The target is the HicA toxin of a toxin-antitoxin system from Halobacteria.

Target sequence: MAEPLRVEAGELSAEEILDALLDGRRVLVEAEMMGGTHRVSLRHDGTTFYCDTPTTLHKHTEREEMLACIRKMGYAKPEPE

Starting nanobody, numbered sequentially along the chain: QVQLVESGGGLVQAGGSLRLSCAASGFTISNSLAHWYRQAPGKEREWVAAISVSGRYTHYADSVKGRFTISRDNAKNTVYLQMNSLKPEDTAVYYCNVRPLFFFAPSESYWGQGTQVTVSS

A model of the two together, with the target as the first chain:
Amino acid sequence: MAEPLRVEAGELSAEEILDALLDGRRVLVEAEMMGGTHRVSLRHDGTTFYCDTPTTLHKHTEREEMLACIRKMGYAKPEPE
Amino acid sequence: QVQLVESGGGLVQAGGSLRLSCAASGFTISNSLAHWYRQAPGKEREWVAAISVSGRYTHYADSVKGRFTISRDNAKNTVYLQMNSLKPEDTAVYYCNVRPLFFFAPSESYWGQGTQVTVSS
Repeated sequence: MAEPLRVEAGELSAEEILDALLDGRRVLVEAEMMGGTHRVSLRHDGTTFYCDTPTTLHKHTEREEMLACIRKMGYAKPEPE
Repeated sequence: QVQLVESGGGLVQAGGSLRLSCAASGFTISNSLAHWYRQAPGKEREWVAAISVSGRYTHYADSVKGRFTISRDNAKNTVYLQMNSLKPEDTAVYYCNVRPLFFFAPSESYWGQGTQVTVSS
């Protein structure tokens, strides 16, 4: 079982994160913020993408939905417009 | 209400340097991703540089790598772009873009008004 890929928010692009998920790796996204270190776990089970937060589990079935989620949540570095 | 104000642009000779500032108000940038973009006349806006929330990770477009440095000063609520070895091709309006993070909920990014950089040969 592969080790999780640990990244800081803004370190990788949304597509790099998604590629890791599609390769079967969990991605742990962290940020040092006011109030401490925040962390979310991203994964893909072959069918569904998950964003596992301390309070809510978010699910997406489509690649484009997960990319939009990663970008809107601020987990990835920006991409060229 | 969020406001971003860029400053530090101007006219400079090729080979010169400028330091751009992006001062934020209405929120604390210490919990934000920050980026610089630029747009030359008649061209699409292009990404230039990005800095992570902690400031630990920085990223640059190939065209500016080694010449430009993005940084942040959370105490001054400001993001910077140090531009060295400027070329006429760097002539553009430079914009900062900032995304405050809530981390477990989506957020909007905000744009500044832009500051003109003109590099003469």

Every structure and outcome here is predicted by computation, and none has been measured.

## Design 1: R99D

The binder's R99, in CDR3, hydrogen-bonds to the backbone of target K72. With aspartate there, the design underperforms the start by a wide margin in silico, and no reliable complex emerges. Arginine can donate a hydrogen bond to a backbone carbonyl, whereas a short carboxylate would probably be repelled.

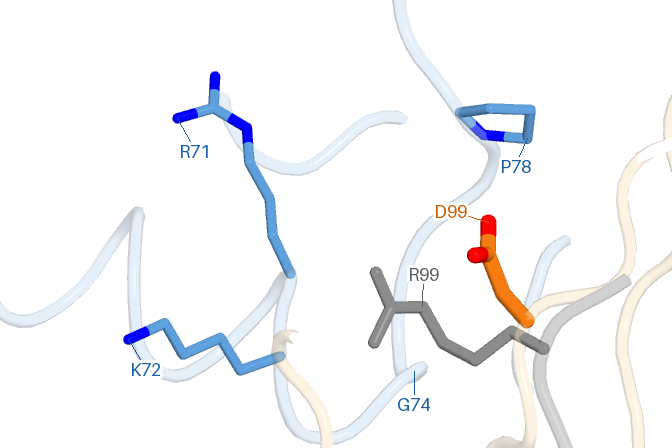
R99D laid onto the starting pose near target R71, K72 and G74, with the old side chain gray, the new one orange and target residues blue. Only one of the repeated predictions is pictured each time, with dashes for its possible hydrogen bonds; a bond that most other predictions lack is treated as absent in the text.

## Design 2: V53A, L101R, F104Y

In CDR2, V53 grazes target E8, A9 and E32. In CDR3, L101 rests on target G74, and F104 on H38, T53 and P54. The trio underperforms the start, which remains the incumbent. Its placement is uncertain; adding charge at a nonpolar contact makes L101R a suspect, though only one of three.

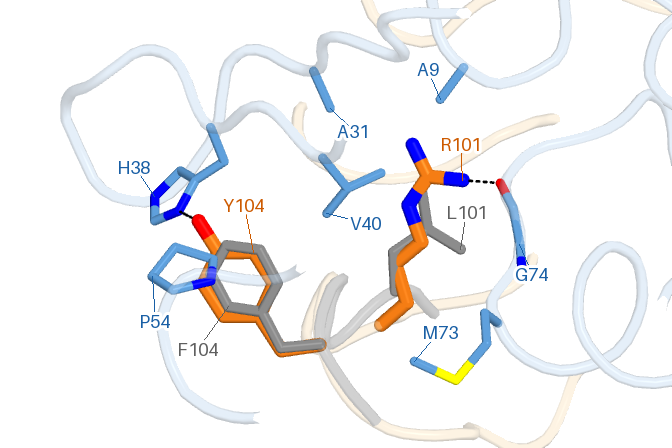
F104Y and L101R near target H38, V40, P54 and G74.

## Design 3: R56W, Y57D, F104L

CDR2's R56 forms a salt bridge with target E8, and Y57 lies against E8 and E11. F104 contacts target H38, T53 and P54. This design underperforms badly and has no convincing pose. Removing a positive charge and adding a negative one beside two glutamates is plausibly costly, though F104L may contribute.

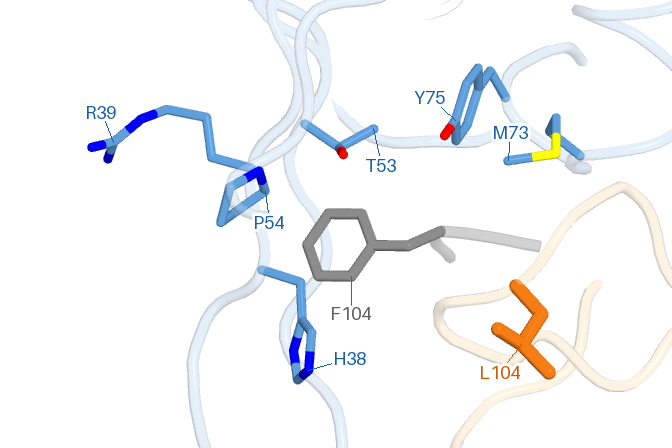
F104L laid onto the earlier pose, near target H38, T53 and P54.

## Design 4: N31Q, H35R, A105M

In CDR1, N31 touches target M33 and hydrogen-bonds to the M34 backbone, while H35 sits against P78. CDR3's A105 only brushes target M73. Together the changes underperform the incumbent, leaving the docking unresolved. All three lengthen a side chain, so crowding is possible.

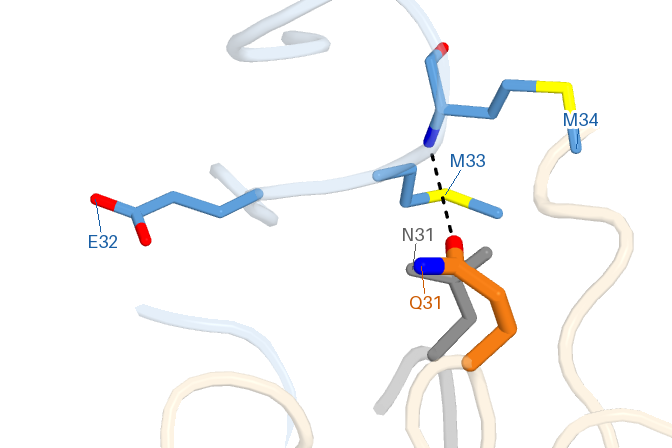
N31Q beside target E32, M33 and M34.

## Design 5: R99S

Serine now replaces the arginine that bonds to the target's K72 backbone. It underperforms in silico, less severely than aspartate did, again without a dependable pose. Since even a neutral replacement costs something, arginine's reach and hydrogen bonding probably matter in themselves.

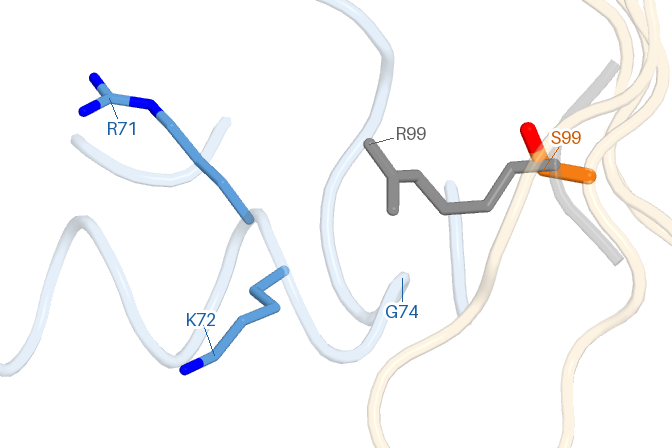
R99S near target R71, K72 and G74.

## Design 6: F102L

F102 lies in CDR3 but has no persistent contact with the target. The result is level with the incumbent, and the change is not kept. Leucine makes no lasting contact either, so the ring seems dispensable here.

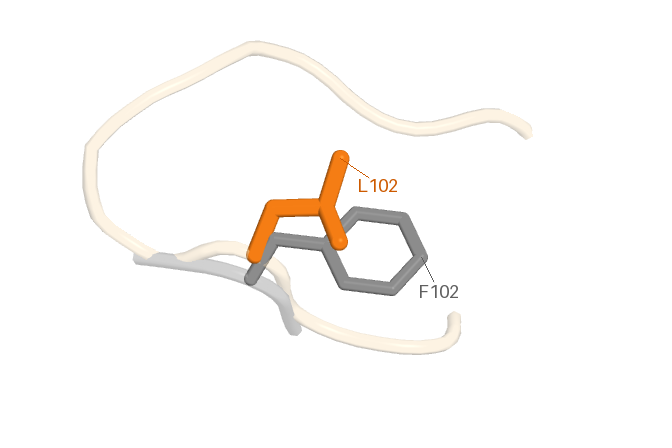
F102L, with no target residue close enough to be drawn.

## Design 7: L101P

This change alone replaces the CDR3 leucine resting on target G74. Proline underperforms heavily, and the binder finds no settled position. Glycine leaves the target's backbone exposed for a nonpolar side chain to cover; proline probably lacks the reach and may also distort the loop.

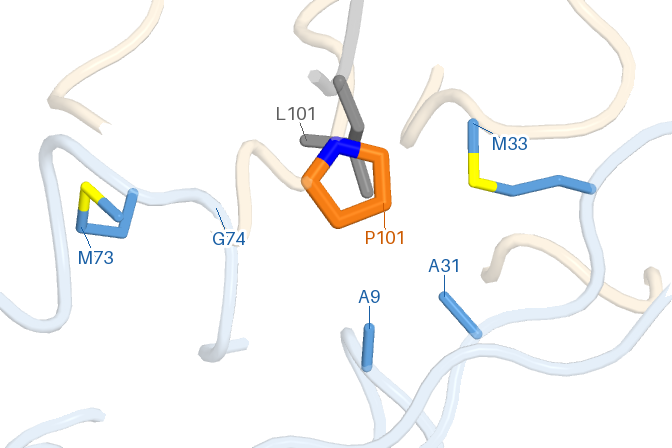
L101P near target M33, M73 and G74.

## Design 8: S52T

S52, in CDR2, hydrogen-bonds to target E8. Threonine outperforms the incumbent by a large margin in silico and takes its place. The bond survives, and T52 also packs against target E8 and G10. The likely benefit is an extra methyl group filling space while the hydroxyl still serves the glutamate.

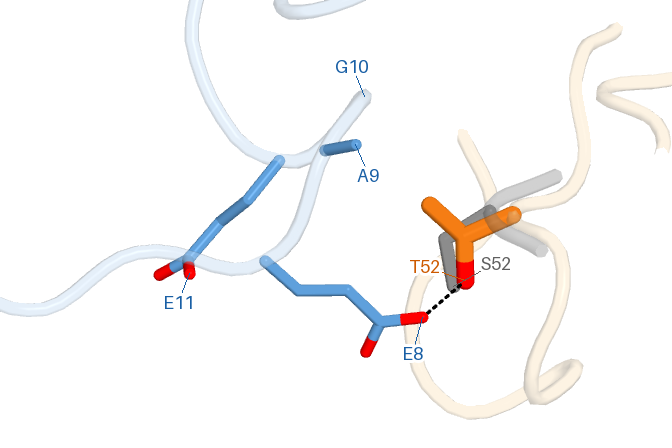
S52T beside target E8, A9, G10 and E11.

## Design 9: L33R

On the new T52 background, the change is to CDR1's L33, which also lies against target G74. The design underperforms sharply. R33 keeps that contact and bonds to the target's A76 backbone, and binder Y57 gains a bond to target E11. However, T52 stops packing on target E8, and binder S107 loses its backbone bond to K72. Accommodating arginine seems to shift the binder, costing more than the new bonds repay.

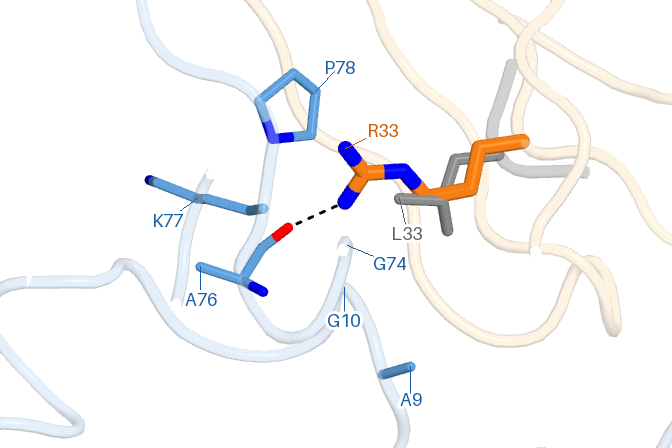
L33R near target G10, G74, A76 and P78.

## Design 10: H35F, L101E, F103H

H35 contacts target P78, and L101 now touches both M33 and G74. CDR3's F103 nestles among target V29, E30, A31, M33, H38, R39, V40 and Y75, with its backbone bonded to Y75. This combination greatly underperforms the incumbent and yields no trustworthy complex. Two greasy contacts turn polar at once, a plausible cause that cannot be separated from H35F.

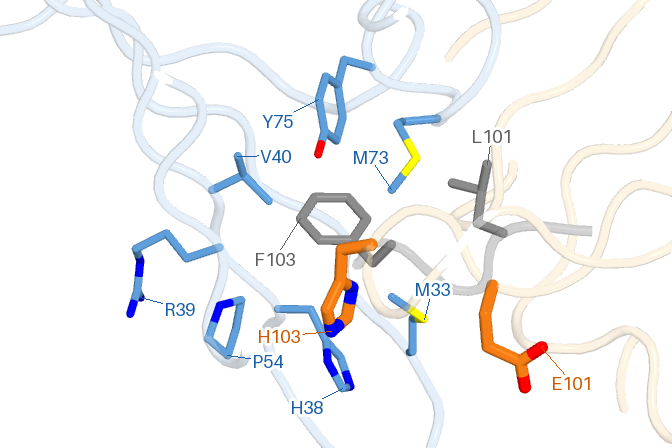
F103H and L101E near target M33, H38, V40 and Y75.

## Design 11: L101S

Here serine alone replaces the leucine spanning target M33 and G74. Again the design underperforms by a long way, with no well-defined pose. Serine imposes none of proline's backbone restrictions, so the loss of nonpolar bulk is the simpler explanation for both.

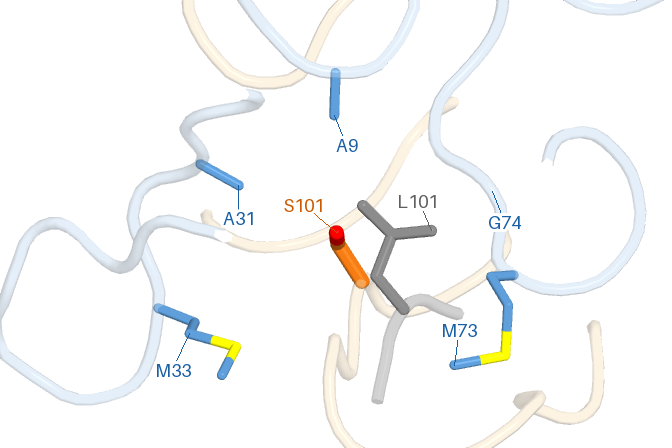
L101S near target A31, M33 and G74.

## Design 12: V53S, R99D, P106L

V53 skims target E8 and E32, R99 bonds to the K72 backbone, and CDR3's P106 lies on K72 and M73. The set underperforms severely and cannot be placed with confidence. R99D was very costly alone, so little can be learned about its companions.

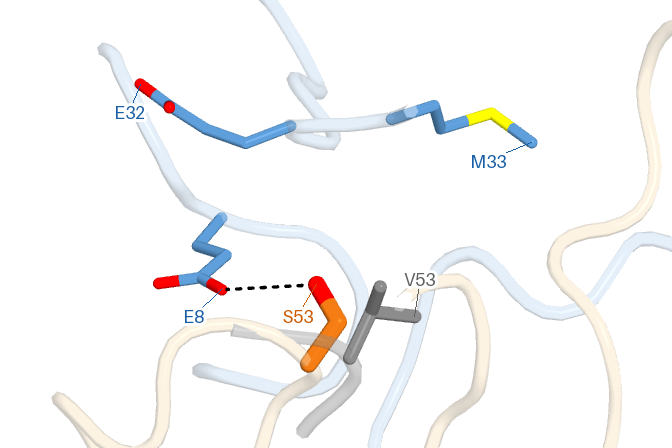
V53S near target E8, E32 and M33.

## Design 13: P106G

P106 sets its ring against K72 and M73 in a target helix. Glycine underperforms the incumbent in silico. The complex still forms in the model, but G106 hardly reaches either residue. Proline probably supplies both a snug surface and stiffness in the loop.

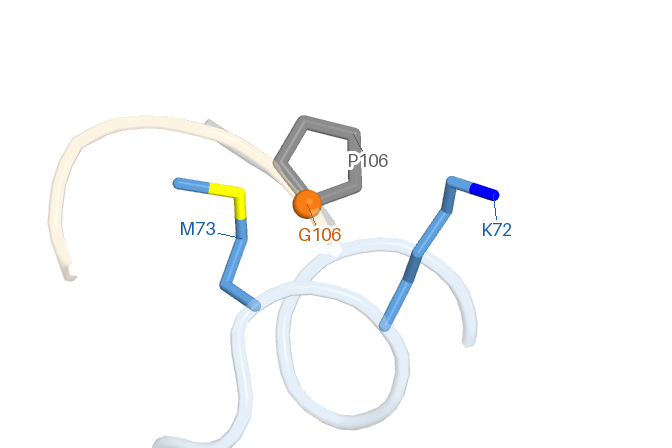
P106G beside target K72 and M73.

## Design 14: S30D, P100V, S107A

CDR1's S30 just brushes target M34. In CDR3, P100 has no stable target contact, and S107 bonds backbone to backbone with target K72. The three together outperform the incumbent and are all carried forward. D30 now packs against M34, V100 stays clear of the target, and A107 retains the backbone bond. Binder R99 adds a bond to the target's R71 backbone, while F104 loses contact with H38. CDR3 may have settled differently, but no single change can be credited.

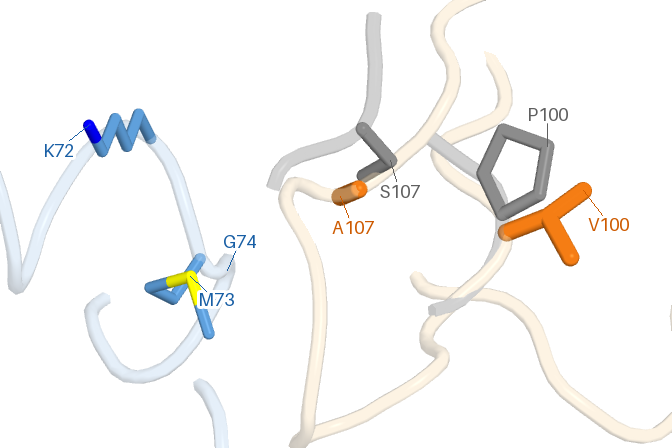
S107A and P100V near target K72, M73 and G74.

## Design 15: D30G, L33V, F103V

D30 lies on target M34, L33 on G74, and F103 in the pocket between the target's strands and Y75. This design markedly underperforms the new incumbent, with no credible pose. Each change shrinks a contacting side chain, so lost packing is the likely common thread.

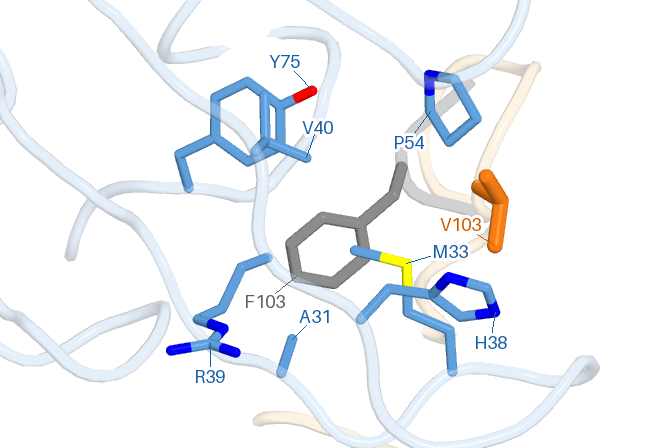
F103V near target A31, M33, V40 and Y75.

## Design 16: F103M

The phenylalanine in that same pocket is now changed alone. Methionine neither outperforms nor underperforms it appreciably, and the incumbent stays. M103 keeps the backbone bond to target Y75 and most of the packing, losing M33 and R39, while binder F104 picks up target V40. The pocket apparently accepts a flexible hydrophobic chain of similar length in place of a ring.

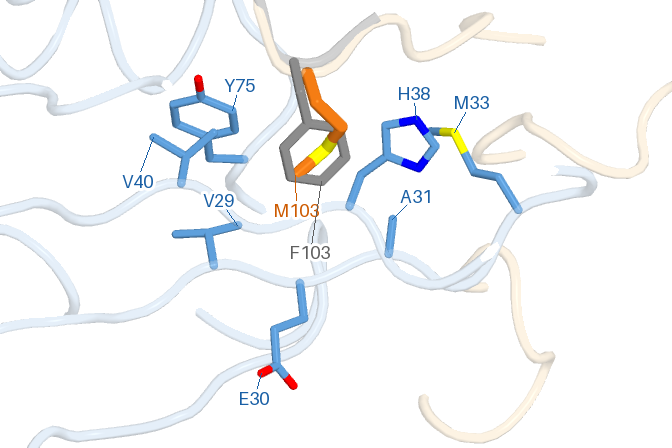
F103M among target V29, A31, H38, V40 and Y75.

## Design 17: Y57R, H59R, F103W

Y57 packs against target E8 and E11. Also in CDR2, H59 bonds to the backbone of target G10 and E11 and touches E11 and K77, while F103 fills its pocket. The design underperforms drastically, and its docking is unclear. Arginines might seem suited to nearby glutamates, but they may sacrifice the fit of the two rings; tryptophan may also be too large.

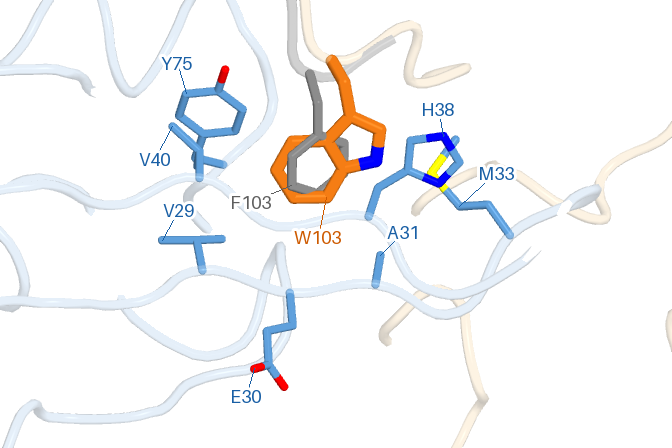
F103W among target V29, M33, H38, V40 and Y75.

## Design 18: R99G, A105V, A107D

R99 bonds to the backbone of target R71 and K72, A105 grazes M73, and A107 shares a backbone bond with K72. Against the incumbent, these changes underperform substantially and give no secure pose. Losing arginine fits the earlier results at position 99, though the other two changes may add to the cost.

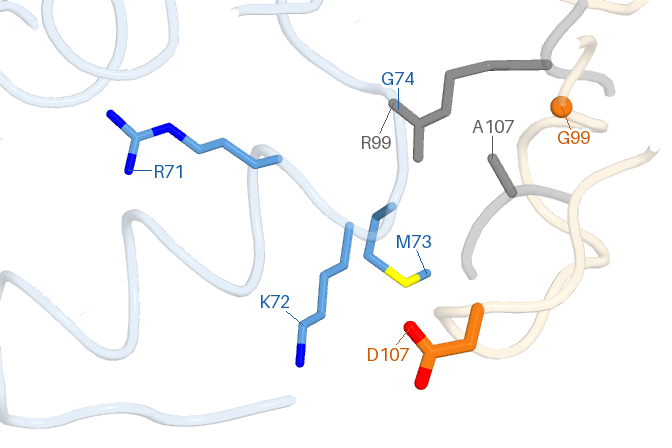
R99G and A107D near target R71, K72 and M73.

## What the target wants

The best design overall is design 14, carrying S30D, S52T, P100V and S107A. It far outperforms the start in silico, although its predicted interface is only moderately confident.

Final sequence: QVQLVESGGGLVQAGGSLRLSCAASGFTIDNSLAHWYRQAPGKEREWVAAITVSGRYTHYADSVKGRFTISRDNAKNTVYLQMNSLKPEDTAVYYCNVRVLFFFAPAESYWGQGTQVTVSS

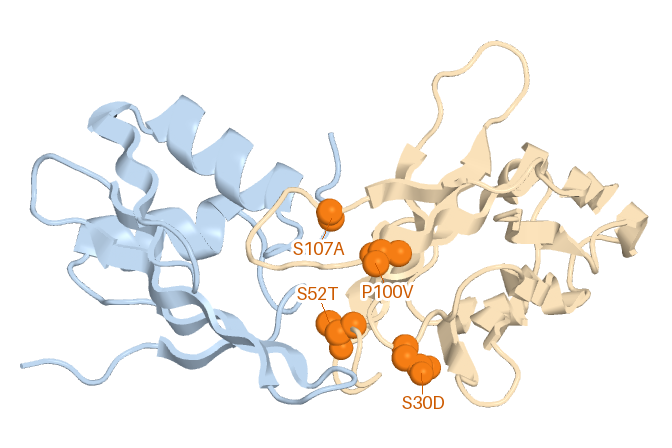
The final complex, with the target pale blue, the binder pale orange and side chains that differ from the start as orange spheres.

The predictions favor a CDR3 with arginine at 99 to reach the target's R71 and K72 backbone, leucine at 101 over M33 and G74, and proline at 106 against K72 and M73. Position 103 suits phenylalanine or methionine in the pocket around target V29, A31, V40 and Y75. Position 102 tolerates leucine, and alanine at 107 preserves the backbone bond.

In CDR2, threonine at 52 is the clearest single gain, combining a hydrogen bond to target E8 with close packing. Binder S54, Y57 and H59 also hold the target's E8 to E11 stretch. Binder D30 and N31 meet target M34, L33 covers G74, and H35, W47 and A50 surround P78, though of these only L33 was varied alone.

The predictions disfavor replacing R99 with short residues, stripping nonpolar bulk from 101 or 106, and putting arginine at 33, where added hydrogen bonds come with lost contacts elsewhere.